Q: What is the target, and what is the starting design?

A: The target is an Ecp2 effector protein domain-containing protein from Sordaria, possibly just one domain of it: MRTSTSPNLFTSLAILLSTLTLAHAIPSPELLTSTGKPPHTLLPPGATFNGTDVNGTDTNPASTPRMALAGTFEASCSFIDPFGNGEPANVAAITEGIDYLRTLSGAPVITQWSCRQVTCIQESAIFVCNEEMDISLQFRNYGDIATGAQAVLHWCGTREGTARGKAMTGEEGLQWSVIVTGEKC

The starting design is a minibinder of 66 residues: METLTVKKENVKYLGKTERGYPLYAIKYSENLWYAAAKYKDKEYFLRPIVNGKVGEGSKRALIEII

Predicted starting complex, target first:
């Protein structure tokens, strides 16, 4: 009786873990929800006015970059810009991205109103976005971007180990943001 | 700077950016959308969304809605 209970308990625990994992993993109900429920208020990908020229047709005016300084990050787990497919990121993968960014030398220049993917690991991406319309931003390092991603994980992390959000910051009236989201790598 | 002509049914108001600019989603094609912040009269900054993926860079354009 005790021995049969023990093997059954282990089997039951394994089945419970498997069913929990399957039930948790099954839906792309967020996929169905994004196609049905906001009728694309976070719209599927937009347009270039020439359709195919996403690599070489950015017509950003040249400007002298200003220094991007991080202040306090204000995180939101619901954001409308930039938008993508709406899938959450994996927290463990984003944590790996954060650690990677903190080891990186150099730093990006981000042109006005543009975003750049700075990591993508296990379908989980970190983006940095310049929220200024007229000014390019020179970052001091990737570490400040990593801190923004940490703020999203802190405020928007779920029990299931997922997160999606936007952290806004900026000093001296020069605003920028960090996005944590699901993304195909 | 180029002028982009889009049909009204392919433009949706989303709200305002953190800077307070009116923000629109613009469907240009099945594969390409823009998050478009209205900067000045008819002048927009466009963030590309390519096949559901946030694209890099931005684009400045005049937008004519028909």

All structures and binding effects here are computed predictions, not measurements.

Q: How does the binder sit?

A: Its strands and loops lie against a site made largely of target loops. Binder T17, A37 and F45 gather around target W113, while binder Y21, Y39 and F45 meet target M133. Salt bridges join binder E18 to target K166, binder R19 to target E132, and binder R47 to target D81 and E131.

Q: Would R47->K be predicted to make the binder better?

A: Probably not; it looks far worse, and the model cannot place it reliably. Besides its salt bridges, R47, on binder strand 5, hydrogen-bonds to the backbone of target W113 and N130. Lysine keeps the charge but presumably cannot replace arginine's broad, flat array of hydrogen-bond donors.

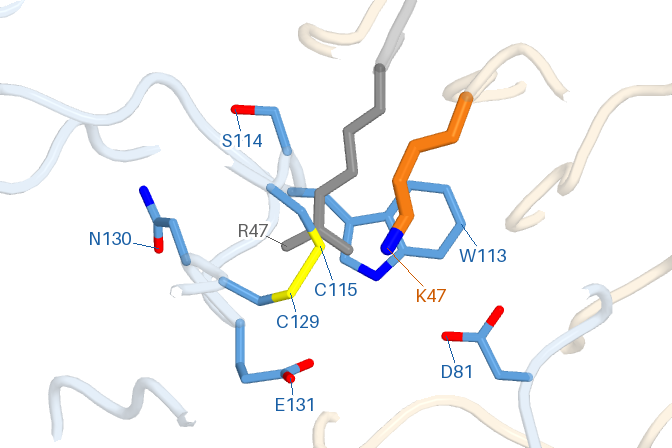
R47->K near target D81, W113, N130 and E131, with the old side chain gray, the new one orange and target residues blue. Each close-up shows one of several predicted models, with close polar atoms joined by dashes; the text follows the consensus of the predictions, so the two can differ.

Q: In which direction does L32->F push predicted binding?

A: Downward. Neither side chain makes a lasting target contact from this spot on strand 4. The binder repositions and its V54 reaches target C115, but the contacts do not explain the decline.

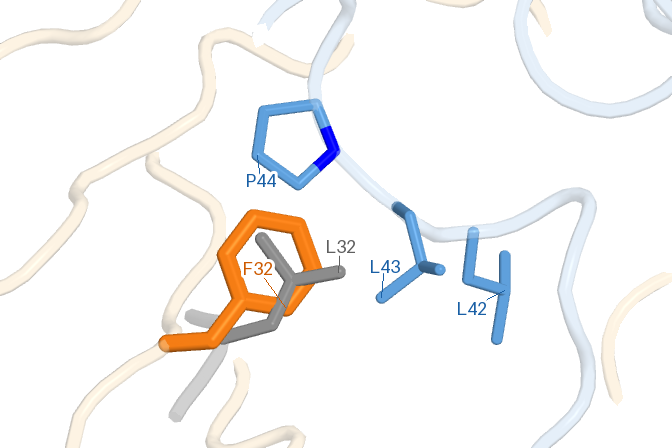
L32->F near target L42, L43 and P44, with the old binder overlaid on the new pose.

Q: If K53->Y were made, would you expect a stronger or weaker binder?

A: Weaker. In this binder loop, lysine hydrogen-bonds to the backbone of target K184, whereas tyrosine only rests against E183 and K184. The binder moves, and its E18 loses the salt bridge to target K166. New contacts with target P82 and C129 apparently do not compensate.

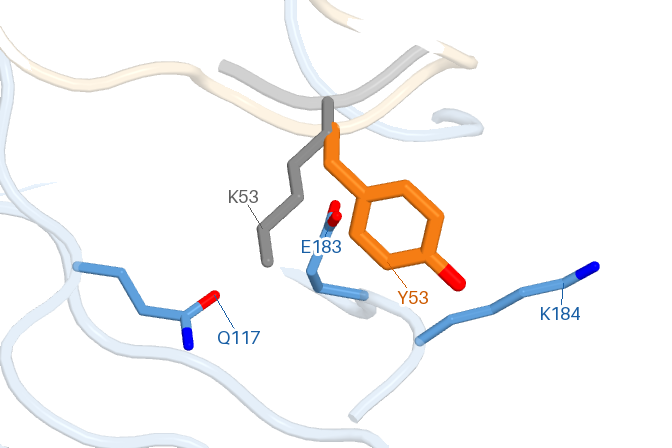
K53->Y beside target Q117, E183 and K184.

Q: Is A37->G predicted to be deleterious to binding?

A: No; it is advantageous, and this variant becomes the incumbent. Alanine on strand 4 leans on target W113, while glycine only grazes W113 and M133. Removing the methyl may let the binder settle differently: its T17 leaves W113, but its L14 gains target I80 and P82, and its A35 also reaches P82.

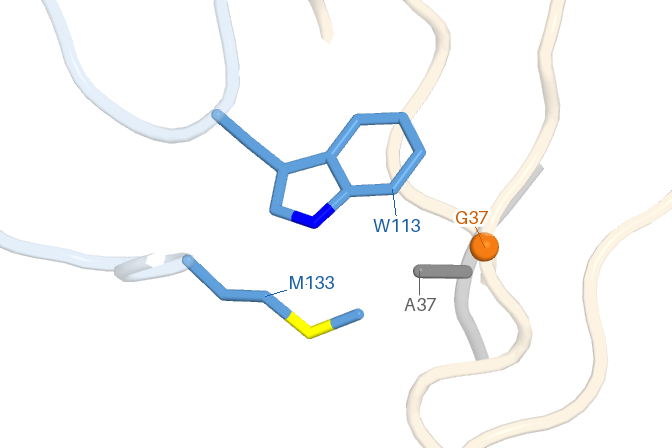
A37->G beside target W113 and M133.

Q: In the computational model, does I49->W tighten or loosen the complex?

A: It loosens it. Both side chains contact target P82 from strand 5, so the larger ring finds no new steady partner. The binder shifts, perhaps to accommodate the bulk.

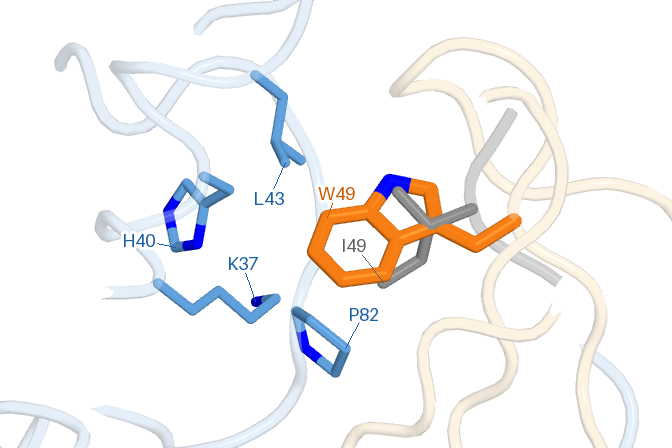
I49->W near target K37, H40, L43 and P82.

Q: Relative to the incumbent, would K16->R be expected to raise or lower binding?

A: Lower it, most likely. Lysine and arginine alike merely brush target I80 from strand 2. The binder's placement changes, but no contact accounts for the loss.

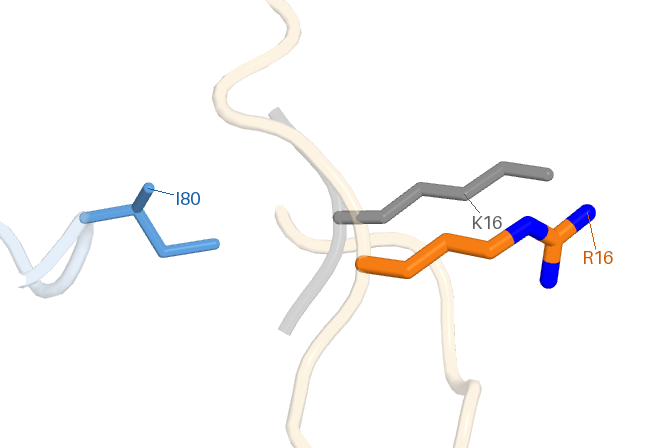
K16->R next to target I80.

Q: Would S58->A make for a better binder in the model?

A: Probably not; it looks far worse. This loop serine hydrogen-bonds to the backbone of target Q112. Alanine keeps the contact with target W113 and gains a backbone hydrogen bond to target S114, but loses the Q112 bond, suggesting that the hydroxyl helps anchor the loop.

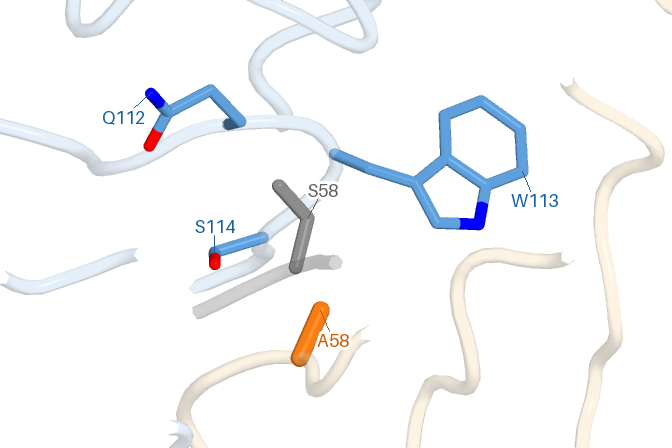
S58->A beside target Q112, W113 and S114.

Q: Which way does E18->Y move predicted binding?

A: Sharply downward. The loop glutamate pairs with target K166, whereas tyrosine lies against M168 and Q175 without a salt bridge. Binder R47 also loses its pairing with target D81, so the acid may help hold a wider charged network in register.

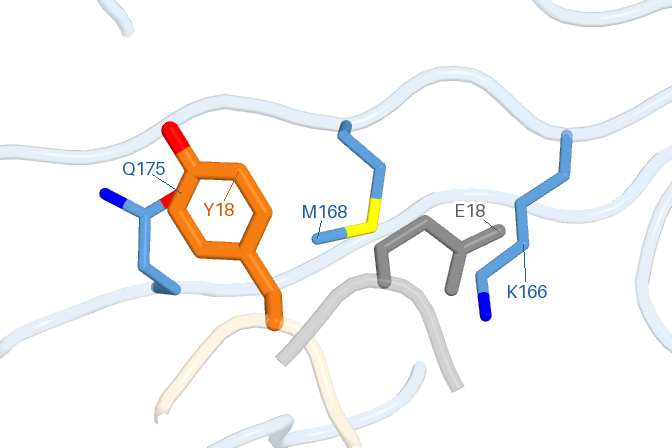
E18->Y near target K166, M168 and Q175.

Q: With F45->R, would you call the modelled binder stronger or weaker?

A: Much stronger, and this variant, which retains G37, becomes the incumbent. Phenylalanine on strand 5 lies against target W113 and M133. Arginine keeps that packing while adding a salt bridge to target D134 and hydrogen bonds to the backbones of M133 and W113. Binder Y39 now hydrogen-bonds to D134 too. A long side chain with a charged tip seems to suit a greasy patch edged by an acid.

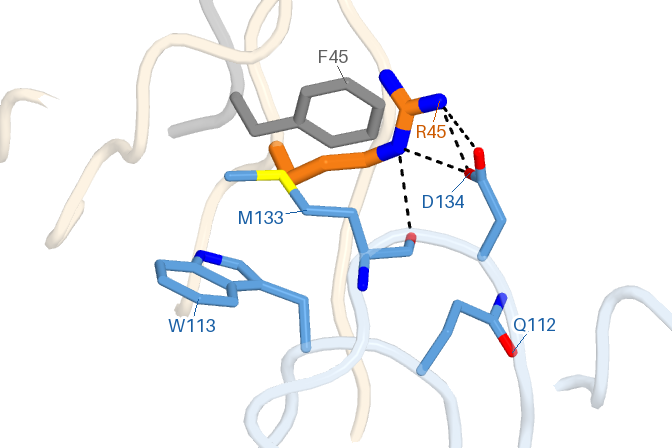
F45->R among target Q112, W113, M133 and D134.

Q: Is R47->E deleterious in the predictions?

A: Yes, severely, and no dependable arrangement of the complex emerges. An acid replaces the partner of target D81 and E131, likely turning attraction into repulsion. Since lysine also fares badly, the site appears to need arginine's shape as well as its charge.

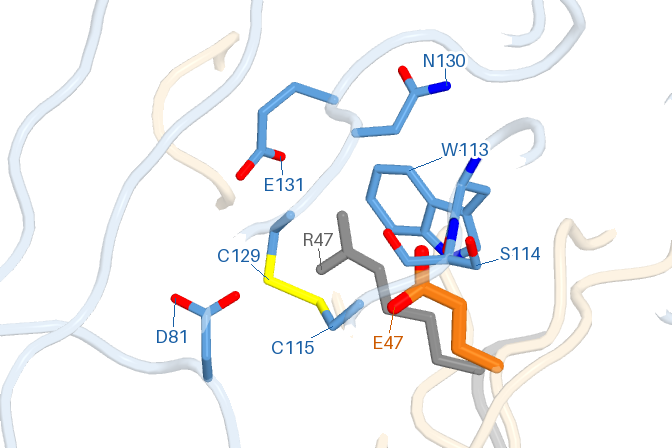
R47->E overlaid on the earlier pose, near target D81, W113, N130 and E131.

Q: Does L14->Q tighten or loosen the modelled complex?

A: It loosens it greatly. Leucine on strand 2 sits against target P82. Glutamine instead contacts target I80 and hydrogen-bonds to its backbone, seemingly a poor trade for nonpolar packing on the proline ring.

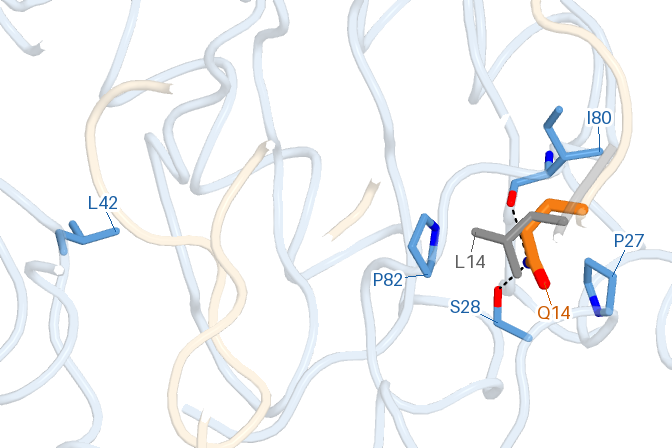
L14->Q near target L42, I80 and P82.

Q: Would G57->P be expected to raise or lower binding against the incumbent?

A: Lower it drastically, most likely; the binder's position becomes uncertain. This loop glycine only skims target D58, T59, T111 and S114. Proline adds bulk and restricts the backbone, which could disturb its binder neighbors E56 and S58.

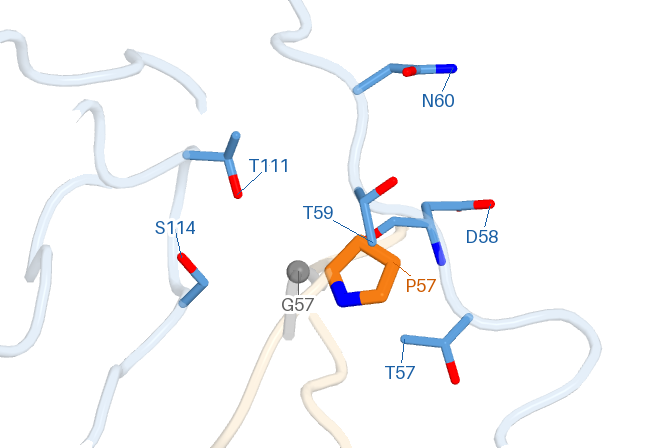
G57->P overlaid on the earlier pose, near target D58, T59, T111 and S114.

Q: Would E18->R improve predicted binding?

A: Probably not; it looks far worse. Arginine forms a salt bridge with target E74 and a hydrogen bond to Q175, but gives up K166. Binder R45 and R47 also lose their pairings with target D134 and D81, respectively. As with tyrosine, abandoning K166 seems to unsettle the surrounding network.

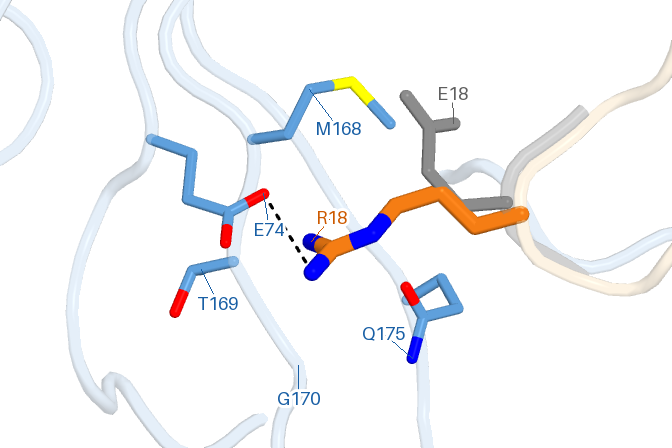
E18->R near target E74, M168 and Q175, with the old binder overlaid on the new pose.

Q: In which direction does K16->E push computed binding?

A: Steeply downward. Lysine's faint contact with target I80 disappears and the binder moves, separating its I49 from target P82 and breaking its R45 salt bridge to target D134. Arginine is also unfavorable here, so charge alone cannot explain the preference for lysine.

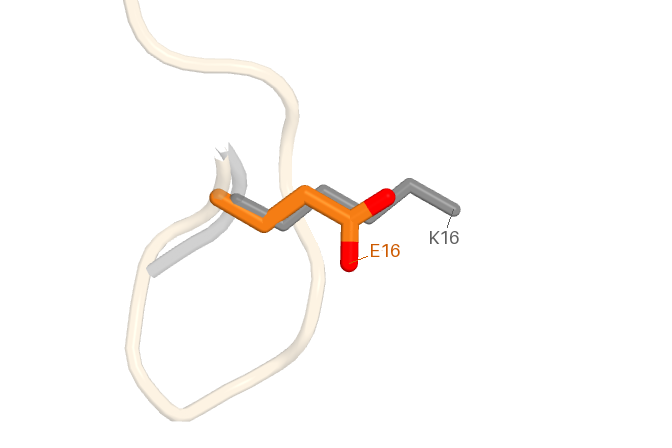
K16->E with the old binder overlaid on the new pose and no target residue close enough to draw.

Q: If G52->I were made, would you expect a stronger or weaker binder?

A: Far weaker. The loop glycine scarcely reaches target E183, while isoleucine nestles against target F83 and F127. However, binder K53 loses its hydrogen bond to target K184, and binder V54 leaves F127. The new side chain appears to displace its neighbors.

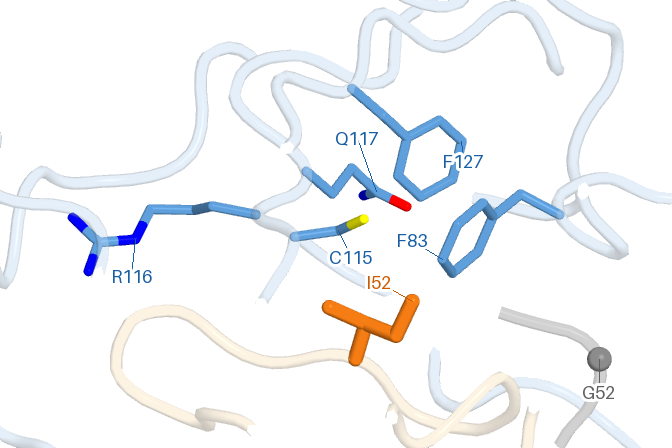
G52->I near target F83, C115 and F127, with the old binder overlaid on the new pose.

Q: Is K53->Q predicted to harm binding?

A: Yes, it is strongly deleterious. The hydrogen bond to the backbone of target K184 goes, leaving only glancing contacts with target G86, G182 and E183. Tyrosine loses that bond too, suggesting that lysine's reach and charged tip matter near the target's C-terminus.

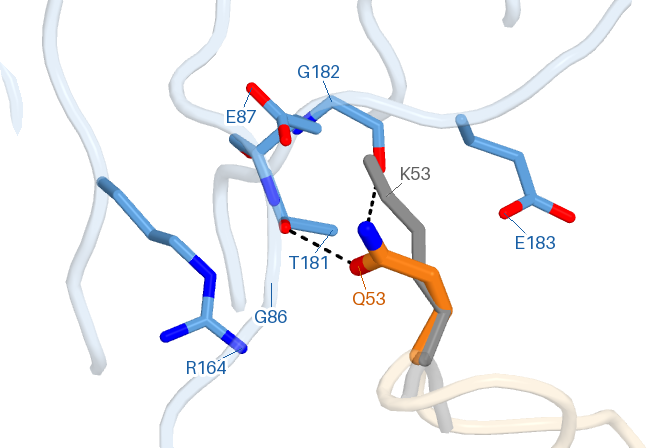
K53->Q near target G86, G182 and E183, with the old binder overlaid on the new pose.

Q: In the model, does E30->M tighten or loosen the complex?

A: It loosens it considerably. This binder loop glutamate has no persistent target partner, and methionine just grazes the target's own E30. The binder shifts and its R45 loses the salt bridge to target D134, though the local contacts do not show why.

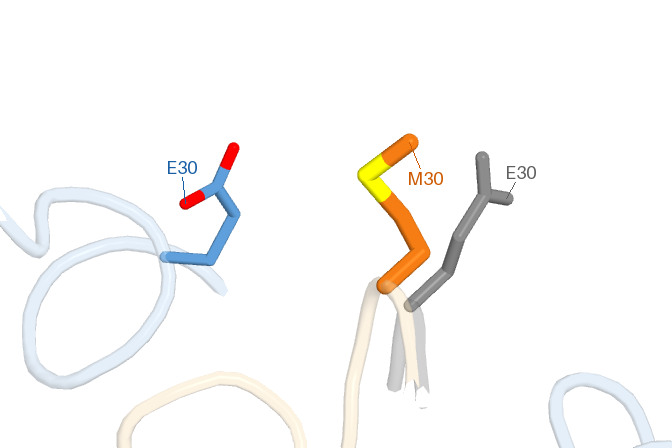
Binder E30->M near target E30, with the old binder overlaid on the new pose.

Q: Relative to the incumbent, would E56->R be expected to raise or lower binding?

A: Lower it greatly, most likely, with no trustworthy placement for the binder. The loop glutamate forms a salt bridge with target R116. Arginine would remove that pairing and probably set like charges against each other.

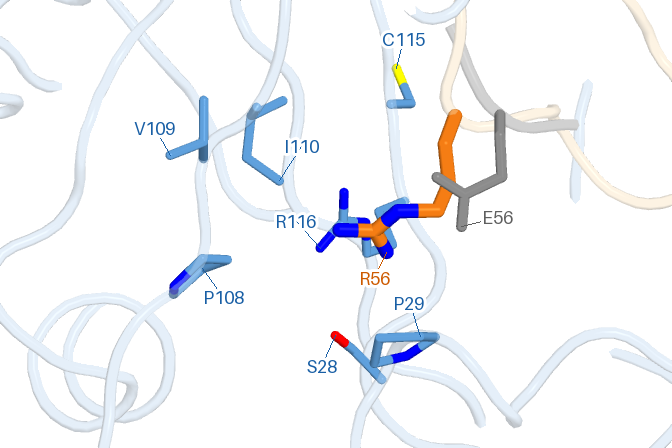
E56->R overlaid on the earlier pose, near target C115 and R116.

Q: Which design is best overall?

A: The one carrying A37->G + F45->R, predicted to bind far better than the starting design, with a confidently modelled interface: METLTVKKENVKYLGKTERGYPLYAIKYSENLWYAAGKYKDKEYRLRPIVNGKVGEGSKRALIEII

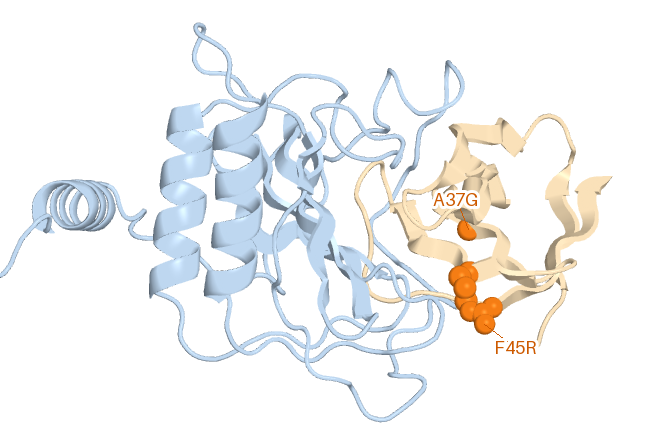
The whole final complex, with the target pale blue, the binder pale orange and the side chains that differ from the start as orange spheres.

Q: What does this target want from a binder?

A: The predictions favor matched charges around a nonpolar patch. They favor arginine at binder position 47, engaging target D81, E131 and nearby backbone, and at 45, lying across target W113 and M133 to reach D134. Binder positions 18 and 56 suit glutamates facing target K166 and R116. Binder K53 and S58 supply hydrogen bonds to the target backbone, while binder L14 and I49 give moderately sized nonpolar cover for target P82. Glycine is preferred at binder positions 37, 52 and 57 over the alternatives tried.

The predictions disfavor reversing the paired charges, swapping R47 for lysine, and adding bulk at binder positions 49, 52 or 57. New contacts can cost established ones, and even binder K16, E30 and L32, which hardly meet the target, are not safe to treat as freely replaceable.